Notebook on a three-helix minibinder against a DUF2948 domain-containing protein

The target was a DUF2948 domain-containing protein from Alphaproteobacteria; the sequence used may be one domain of it. Every structure and every outcome below came from computation, with a model judging each interface, and nothing was measured at the bench.

Target sequence: MDIIKLHLFGKDDEDYNVLSSLIQDAAVPISEIKFELIRKQFIIVCSRYVWENKVRNKESMRVVSGVCFDNVLKVKKKNFPPKNSQHILNFLTAKRKENYVELIFSGEIIIKLEGNMISFRIDDLNKEWPTIFSPSHNLN

Starting binder sequence: GLEPFNFTPKTSAREVYRAFAAALSTYLSMTDPEERRAYREGLLENMEEAAKENKAAEKLFRIYEDFLRNDQ

The starting design was a 72-residue bundle that laid its helices 1 and 3 across the target. In helix 1, Ala13 sat against target Asn17 and Val18, and Arg14 hydrogen-bonded to target Gln24. Tyr17 lay among target Ser21, Leu22, Trp51 and Glu52, with Arg18 and Ala21 also against Trp51. Leu24 and Leu28 reached target Ile4, and Ser25 paired with Glu52 backbone to backbone. In helix 3, Lys59 formed salt bridges with target Asp12 and Asp15, Leu60 touched Val18, and Ile63, Tyr64 and Phe67 covered target Ile4, Leu6 and Leu8. Each design below was built on the best design so far and compared with it.

The first design carried Ala21Gln. Ala21, in the middle of helix 1, was a small side chain resting on target Trp51 and Glu52. Our model estimated that Ala21Gln greatly diminished binding, so the starting design remained the best. Gln21 was given no reliable position at the interface. Glutamine is much larger than alanine, and the likely trouble was crowding beside Trp51.

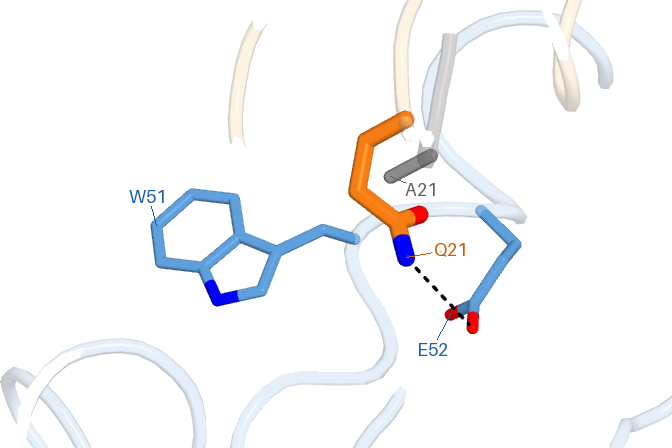
Binder Ala21Gln beside target Trp51 and Glu52, with the old side chain gray, the new one orange and the target's residues blue. The close-ups each come from a single predicted structure, whose polar contacts are dashed; only those that persist from model to model count as bonds in the text.

Next came Ala13Leu, near the start of helix 1, where Ala13 touched target Asn17 and Val18. The Ala13Leu variant showed much reduced predicted binding, and the starting design was kept. The model could not place Leu13 with any certainty. Leucine suits a greasy neighbor such as Val18, so its extra bulk was the likelier problem.

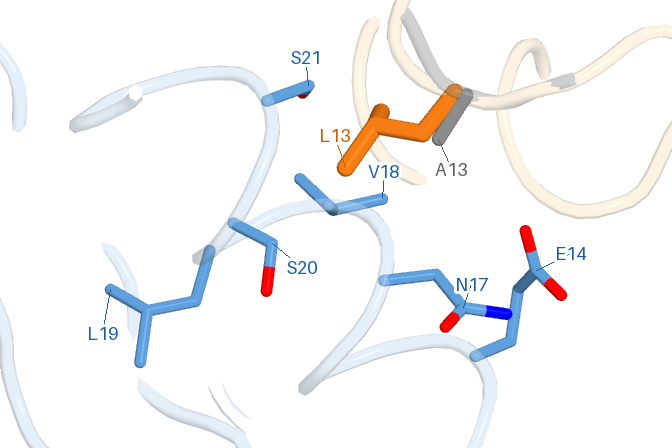
Binder Ala13Leu laid onto the earlier design's pose, near target Glu14, Asn17, Val18 and Ser21.

The next design combined Arg18Glu/Ser25Tyr/Ala56Ile. Arg18 lay on target Trp51, Ser25 held its backbone pairing with Glu52, and Ala56, in helix 3, rested on target Glu14. According to the structural model, the three swaps together strongly decreased binding, and the starting design still led. None of the new side chains had a dependable position. The swaps were not separated, but a negative Glu18 facing a site that includes target Glu52 may have contributed through repulsion.

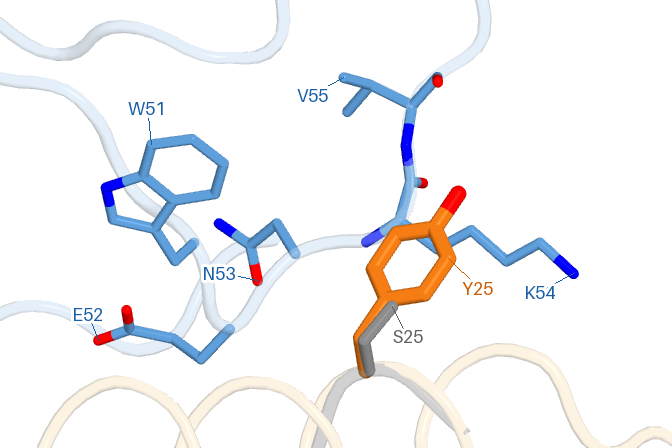
Binder Ser25Tyr laid onto the earlier design's pose, near target Trp51, Glu52, Asn53 and Val55.

Arg14His/Arg18Ile/Ser25Gln followed, again on the starting design. Arg14 had been bonded to target Gln24, Arg18 had covered Trp51, and Ser25 had been paired with Glu52. This combination was expected to weaken binding severely, and it was not carried forward. The model offered no trustworthy placement for His14, Ile18 or Gln25. Two arginines were lost at once, which may have cost polar reach, though the trio does not show which swap mattered most.

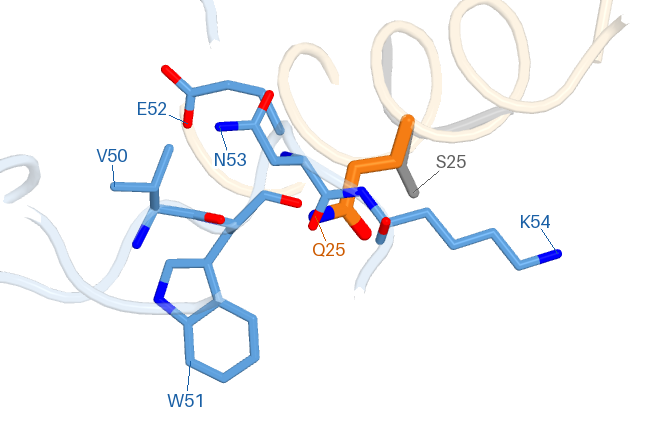
Binder Ser25Gln laid onto the earlier design's pose, near target Trp51, Glu52 and Asn53.

Leu60Phe changed a single residue in helix 3. Leu60 was a greasy side chain touching target Val18. With Leu60Phe, the predicted affinity of the binder for the target rose clearly, and this became the best design so far. Phe60 kept the contact with Val18 and added one with target Leu22. The larger aromatic ring probably covered more of this greasy patch than leucine could.

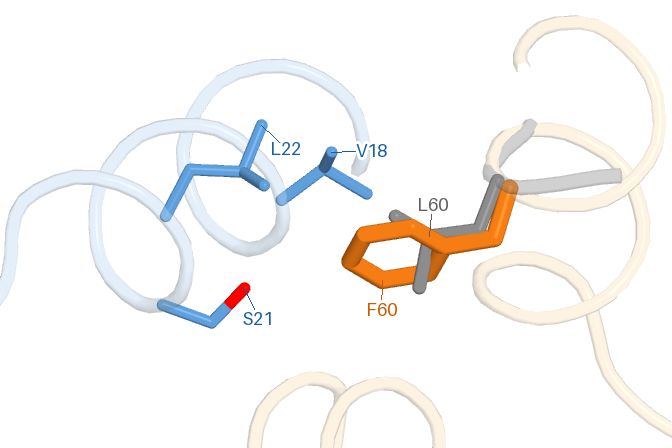
Binder Leu60Phe with target Val18, Ser21 and Leu22.

Ala21Gln was then tried again, now with Phe60 in place. Ala21 still rested on target Trp51 and Glu52. The predicted consequence of Ala21Gln was severely weakened binding, so the Phe60 design stayed in front. Once more Gln21 had no settled position. Crowding by the longer side chain remained the simplest reading, and Phe60 had not relieved it.

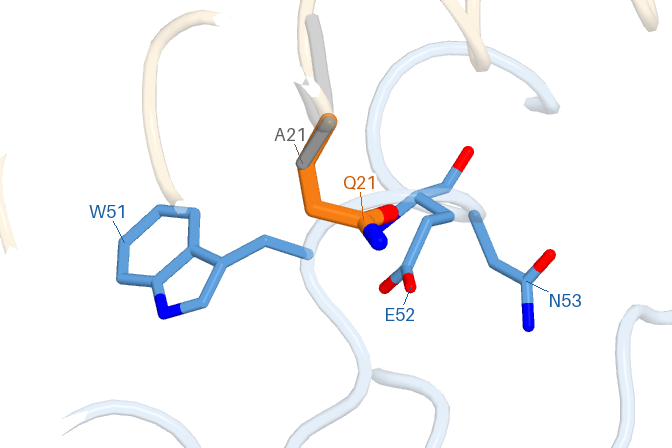
Binder Ala21Gln laid onto the earlier design's pose, near target Trp51, Glu52 and Asn53.

Thr26Ile altered a helix 1 residue that had no steady contact with the target. Our model estimated that Thr26Ile sharply diminished binding, and the Phe60 design was retained. Ile26 gained no reliable position. The contacts do not explain so large a loss; trading a polar side chain for a greasy one may have disturbed the helix or its surroundings.

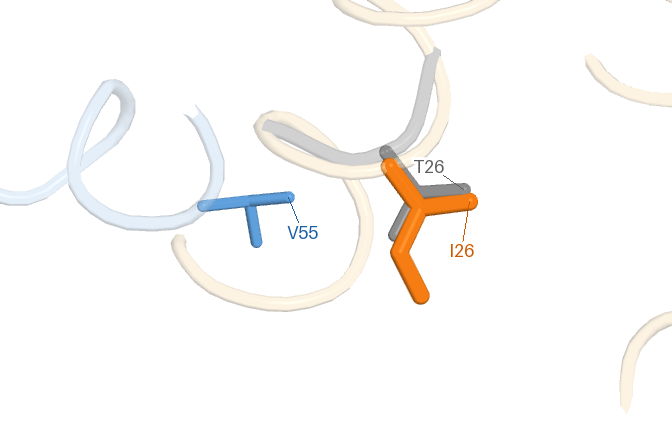
Binder Thr26Ile and the nearby target Val55.

The next design joined Arg14Asp/Tyr17Arg/Ser25Asn. Arg14 was bonded to target Gln24. Tyr17 touched Ser21, Leu22, Trp51 and Glu52, with hydrogen bonds to Glu52 and to the backbone of Trp51. Ser25 now used its side chain to bond the backbones of Glu52 and Val55. The triple variant showed heavily reduced predicted binding, leaving the best design unchanged. No new side chain was placed with confidence. Asp14 is shorter than arginine and opposite in charge, so the contact with Gln24 was probably hard to keep, but the swaps cannot be weighed separately.

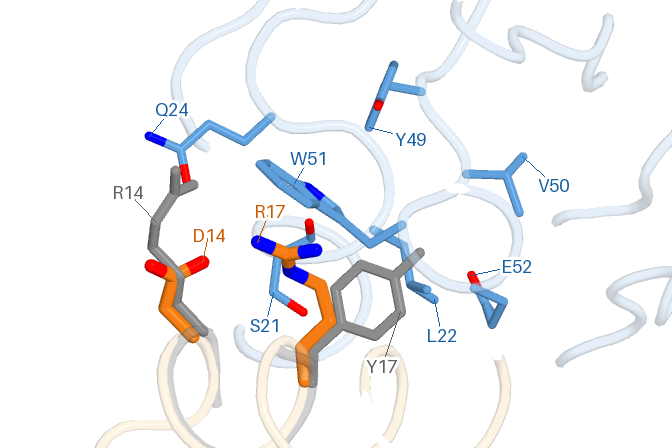
Binder Arg14Asp and Tyr17Arg laid onto the earlier design's pose, near target Ser21, Leu22, Gln24, Trp51 and Glu52.

Arg14His was then made alone. Arg14 still held its hydrogen bond to target Gln24. According to the structural model, Arg14His greatly decreased binding, and the Phe60 design carried on. His14 had no clear resting place. Histidine is polar too, but shorter than arginine, so lost reach toward Gln24 is a reasonable inference.

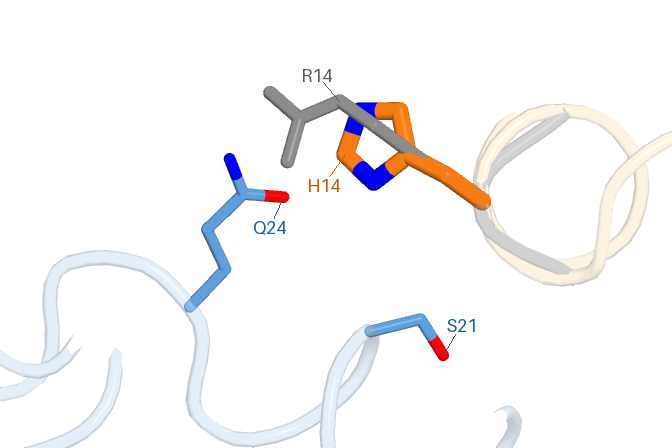
Binder Arg14His laid onto the earlier design's pose, near target Ser21 and Gln24.

Ala13Asp returned to the upper end of helix 1, where Ala13 now touched target Asn17. Ala13Asp was expected to weaken binding by a wide margin, and it was dropped. Asp13 could not be positioned reliably. Like leucine before it, aspartate is bigger than alanine; it also brought a negative charge close to target Glu14, which would be unfavorable.

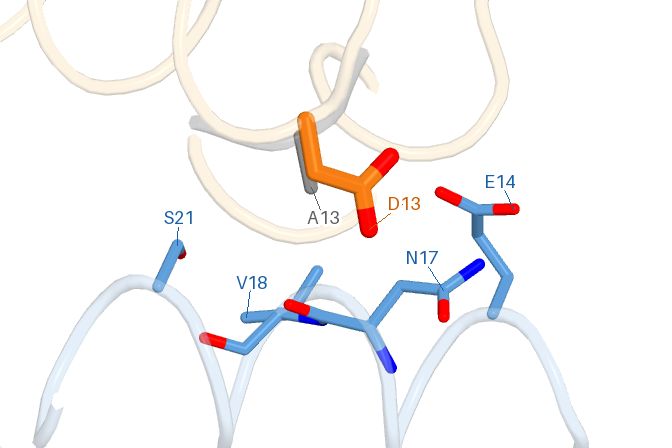
Binder Ala13Asp laid onto the earlier design's pose, near target Glu14, Asn17, Val18 and Ser21.

Arg14Ile put a greasy side chain where Arg14 had been bonded to target Gln24. With Arg14Ile, the predicted affinity for the target fell steeply, and the best design so far was still the one with Phe60. The model found no convincing position for Ile14. Isoleucine has no side-chain group able to hydrogen-bond, so it could not replace what arginine offered polar Gln24.

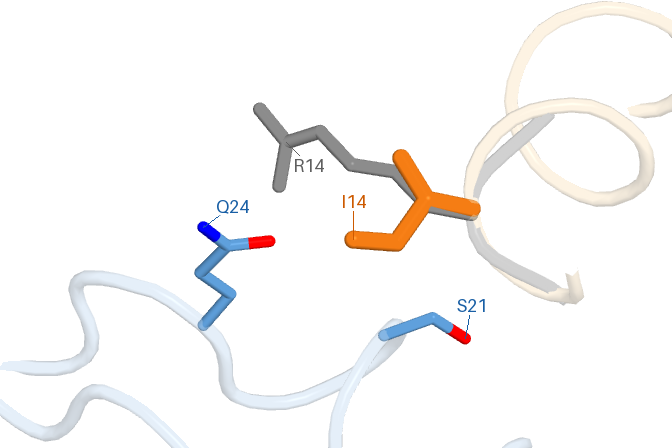
Binder Arg14Ile laid onto the earlier design's pose, near target Ser21 and Gln24.

Tyr17Gly/Ala21Gln/Glu53Lys came next as a set. Tyr17 had its broad contacts with target Ser21, Leu22, Trp51 and Glu52, including the hydrogen bonds; Ala21 lay on Trp51 and Glu52; Glu53, in helix 2, had no steady target contact. The predicted consequence of the three swaps was greatly strengthened binding, and the set was carried forward as the new best. Gly17 had only a faint contact with Ser21, while Gln21 now sat firmly on Trp51 and Glu52. Lys53 stayed clear of the target. Arg18 gained hydrogen bonds to Ser21 and Gln24, while Tyr64 lost its contacts with Glu52. Removing the bulky tyrosine may have made room for Gln21 and Arg18, since Gln21 had failed twice beside Tyr17, but the credit belongs to the set.

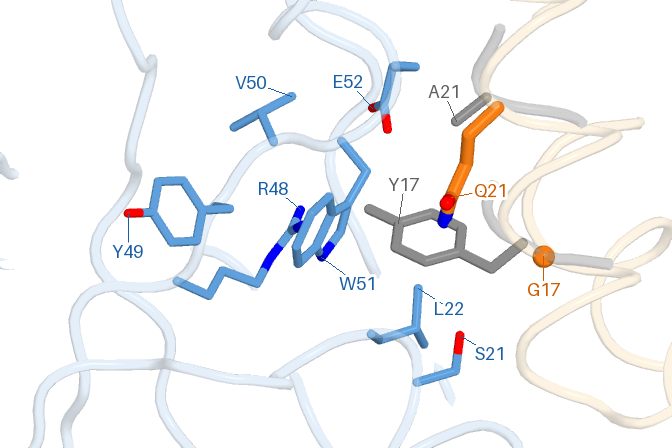
Binder Tyr17Gly and Ala21Gln with target Ser21, Leu22, Trp51 and Glu52.

Ala13Leu was repeated on this new best design, where Ala13 touched target Asn17 and Val18. Our model estimated that Ala13Leu strongly diminished binding here too, and the swap was not kept. Leu13 again lacked a dependable position. The glycine at 17 had not made leucine acceptable, which fits a spot with little spare room.

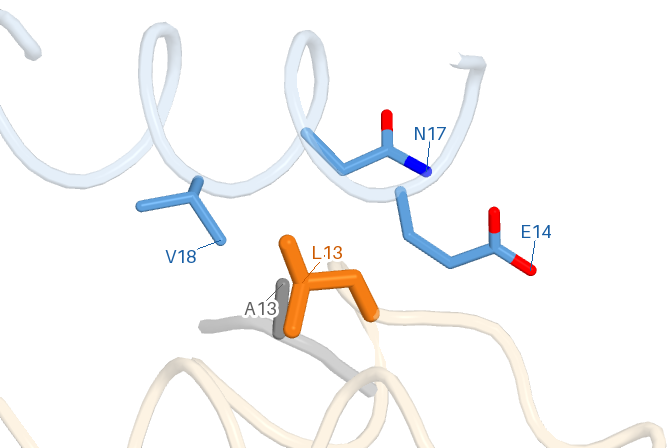
Binder Ala13Leu near target Glu14, Asn17 and Val18.

Arg14Glu/Leu28Phe/Phe60Leu followed. In the best design so far, Arg14 only grazed target Ser21 and Gln24, Leu28 rested on target Glu52, and Phe60 covered Val18 and Leu22. The triple variant showed far poorer predicted binding, so the best design held its place. None of the three new residues was confidently placed. Phe60Leu undid a swap that had helped earlier, and the smaller side chain may have left part of the greasy patch uncovered, though the other two swaps could also have contributed.

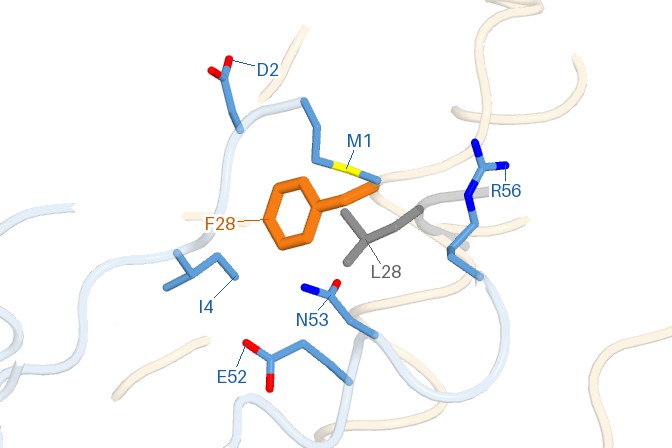
Binder Leu28Phe near target Ile4, Glu52, Asn53 and Arg56.

Tyr64His changed a helix 3 residue that lay on target Ile4. According to the structural model, Tyr64His markedly decreased binding, and Tyr64 was retained. His64 was left without a certain position. Histidine is smaller and more polar than tyrosine, so it was probably a poorer cover for greasy Ile4.

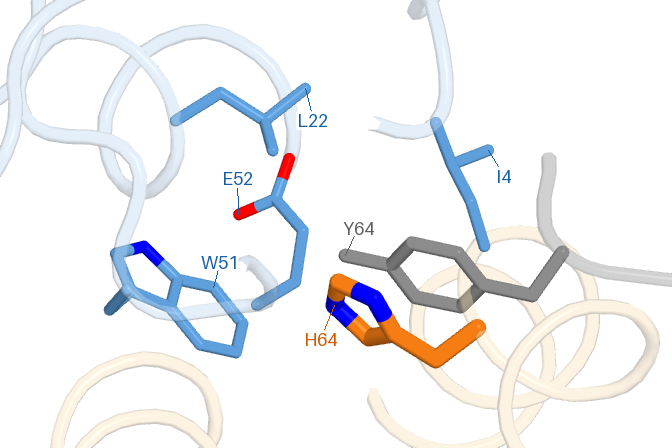
Binder Tyr64His near target Ile4, Leu22, Trp51 and Glu52.

Gln21Met tested the residue that had arrived with the successful set. Gln21 lay on target Trp51 and Glu52. Gln21Met was expected to weaken binding drastically, and Gln21 stayed. The model gave Met21 no firm location. Methionine is similar in length but lacks the polar amide, which suggests that polarity mattered next to Glu52.

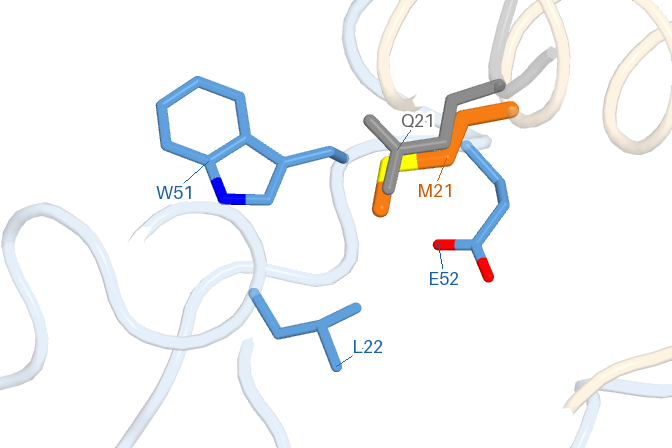
Binder Gln21Met near target Leu22, Trp51 and Glu52.

Phe60Ala cut the helix 3 aromatic back to a stub. Phe60 had been covering target Val18 and Leu22. With Phe60Ala, the predicted affinity for the target dropped severely, and the best design was unchanged. Ala60 had no reliable position. So small a side chain would leave much of this greasy patch bare, in keeping with the earlier gain from leucine to phenylalanine.

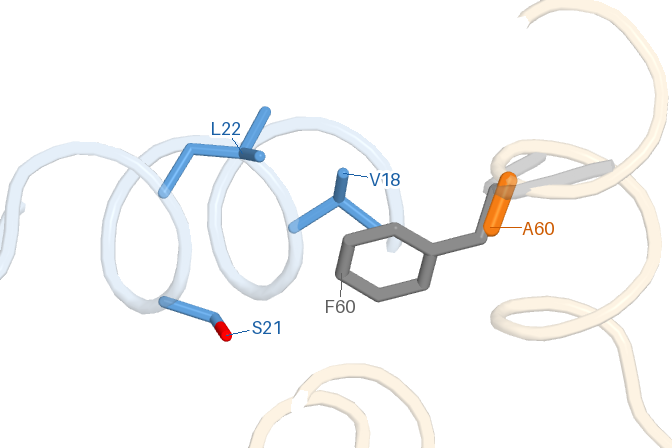
Binder Phe60Ala laid onto the earlier design's pose, near target Val18, Ser21 and Leu22.

Arg18Lys/Lys59Arg/Phe67Trp was the last design. Arg18 bonded to target Ser21 and Gln24 and lay on Trp51; Lys59 held salt bridges with Asp12 and Asp15; Phe67 touched Ile4. The predicted consequence was weakened binding, a plain loss rather than a collapse. Arg59 kept both salt bridges, Trp67 kept Ile4, and Lys55 gained a contact with Glu14, but Lys18 had no steady contact left. Losing arginine's contacts at 18 is the likeliest cause, though the swaps were not tested apart.

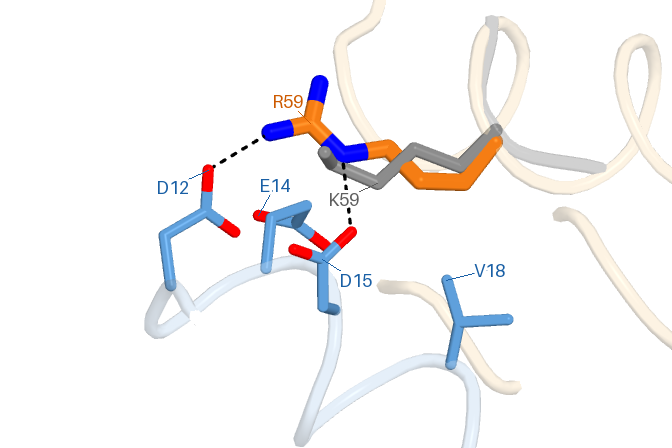
Binder Lys59Arg with target Asp12, Glu14, Asp15 and Val18.

The overall best was therefore the design carrying Tyr17Gly, Ala21Gln, Glu53Lys and Leu60Phe, predicted to bind far better than the starting design.

Final binder sequence: GLEPFNFTPKTSAREVGRAFQAALSTYLSMTDPEERRAYREGLLENMEEAAKKNKAAEKFFRIYEDFLRNDQ

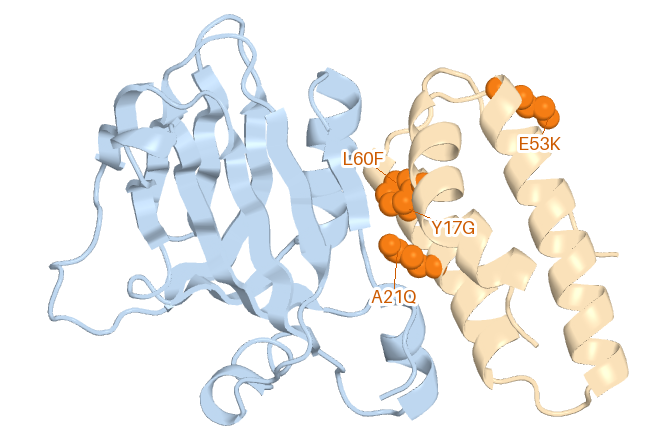
The whole final complex, with the target pale blue, the binder pale orange and the side chains that differ from the start shown as orange spheres.

What this target wants, as far as the predictions go, is a close-fitting pair of helices with a different chemistry at each contact. Binder position 60 faces target Val18 and Leu22 and favors a large aromatic: phenylalanine beat leucine, and alanine lost heavily. Position 64 favors tyrosine over histidine against Ile4. Position 13 favors a small side chain, since neither leucine nor aspartate was tolerated.

Positions 17 and 21 are best considered together. Glutamine at 21 failed twice beside Tyr17 and succeeded only alongside Gly17 and Lys53; once there, it could not be exchanged for methionine. Which member of that set mattered most remains open.

Arginine is favored at 18, where it reaches Ser21, Gln24 and Trp51, although its replacements were only tried in company. Arginine at 14 was clearly preferred over histidine and isoleucine while Tyr17 was present; its weaker contact in the final design leaves its role there less certain. At 59 a positive charge suits target Asp12 and Asp15, and both lysine and arginine kept those salt bridges. Ser25 is a sensible residue to keep for its bond to the backbone of Glu52, but its replacements, too, were never tested alone.

The predictions advise against adding bulk at 13, shrinking the aromatic at 60, or placing negative charge near the target's acidic residues. They also advise caution at Thr26, where a swap away from any steady contact was still predicted to be costly.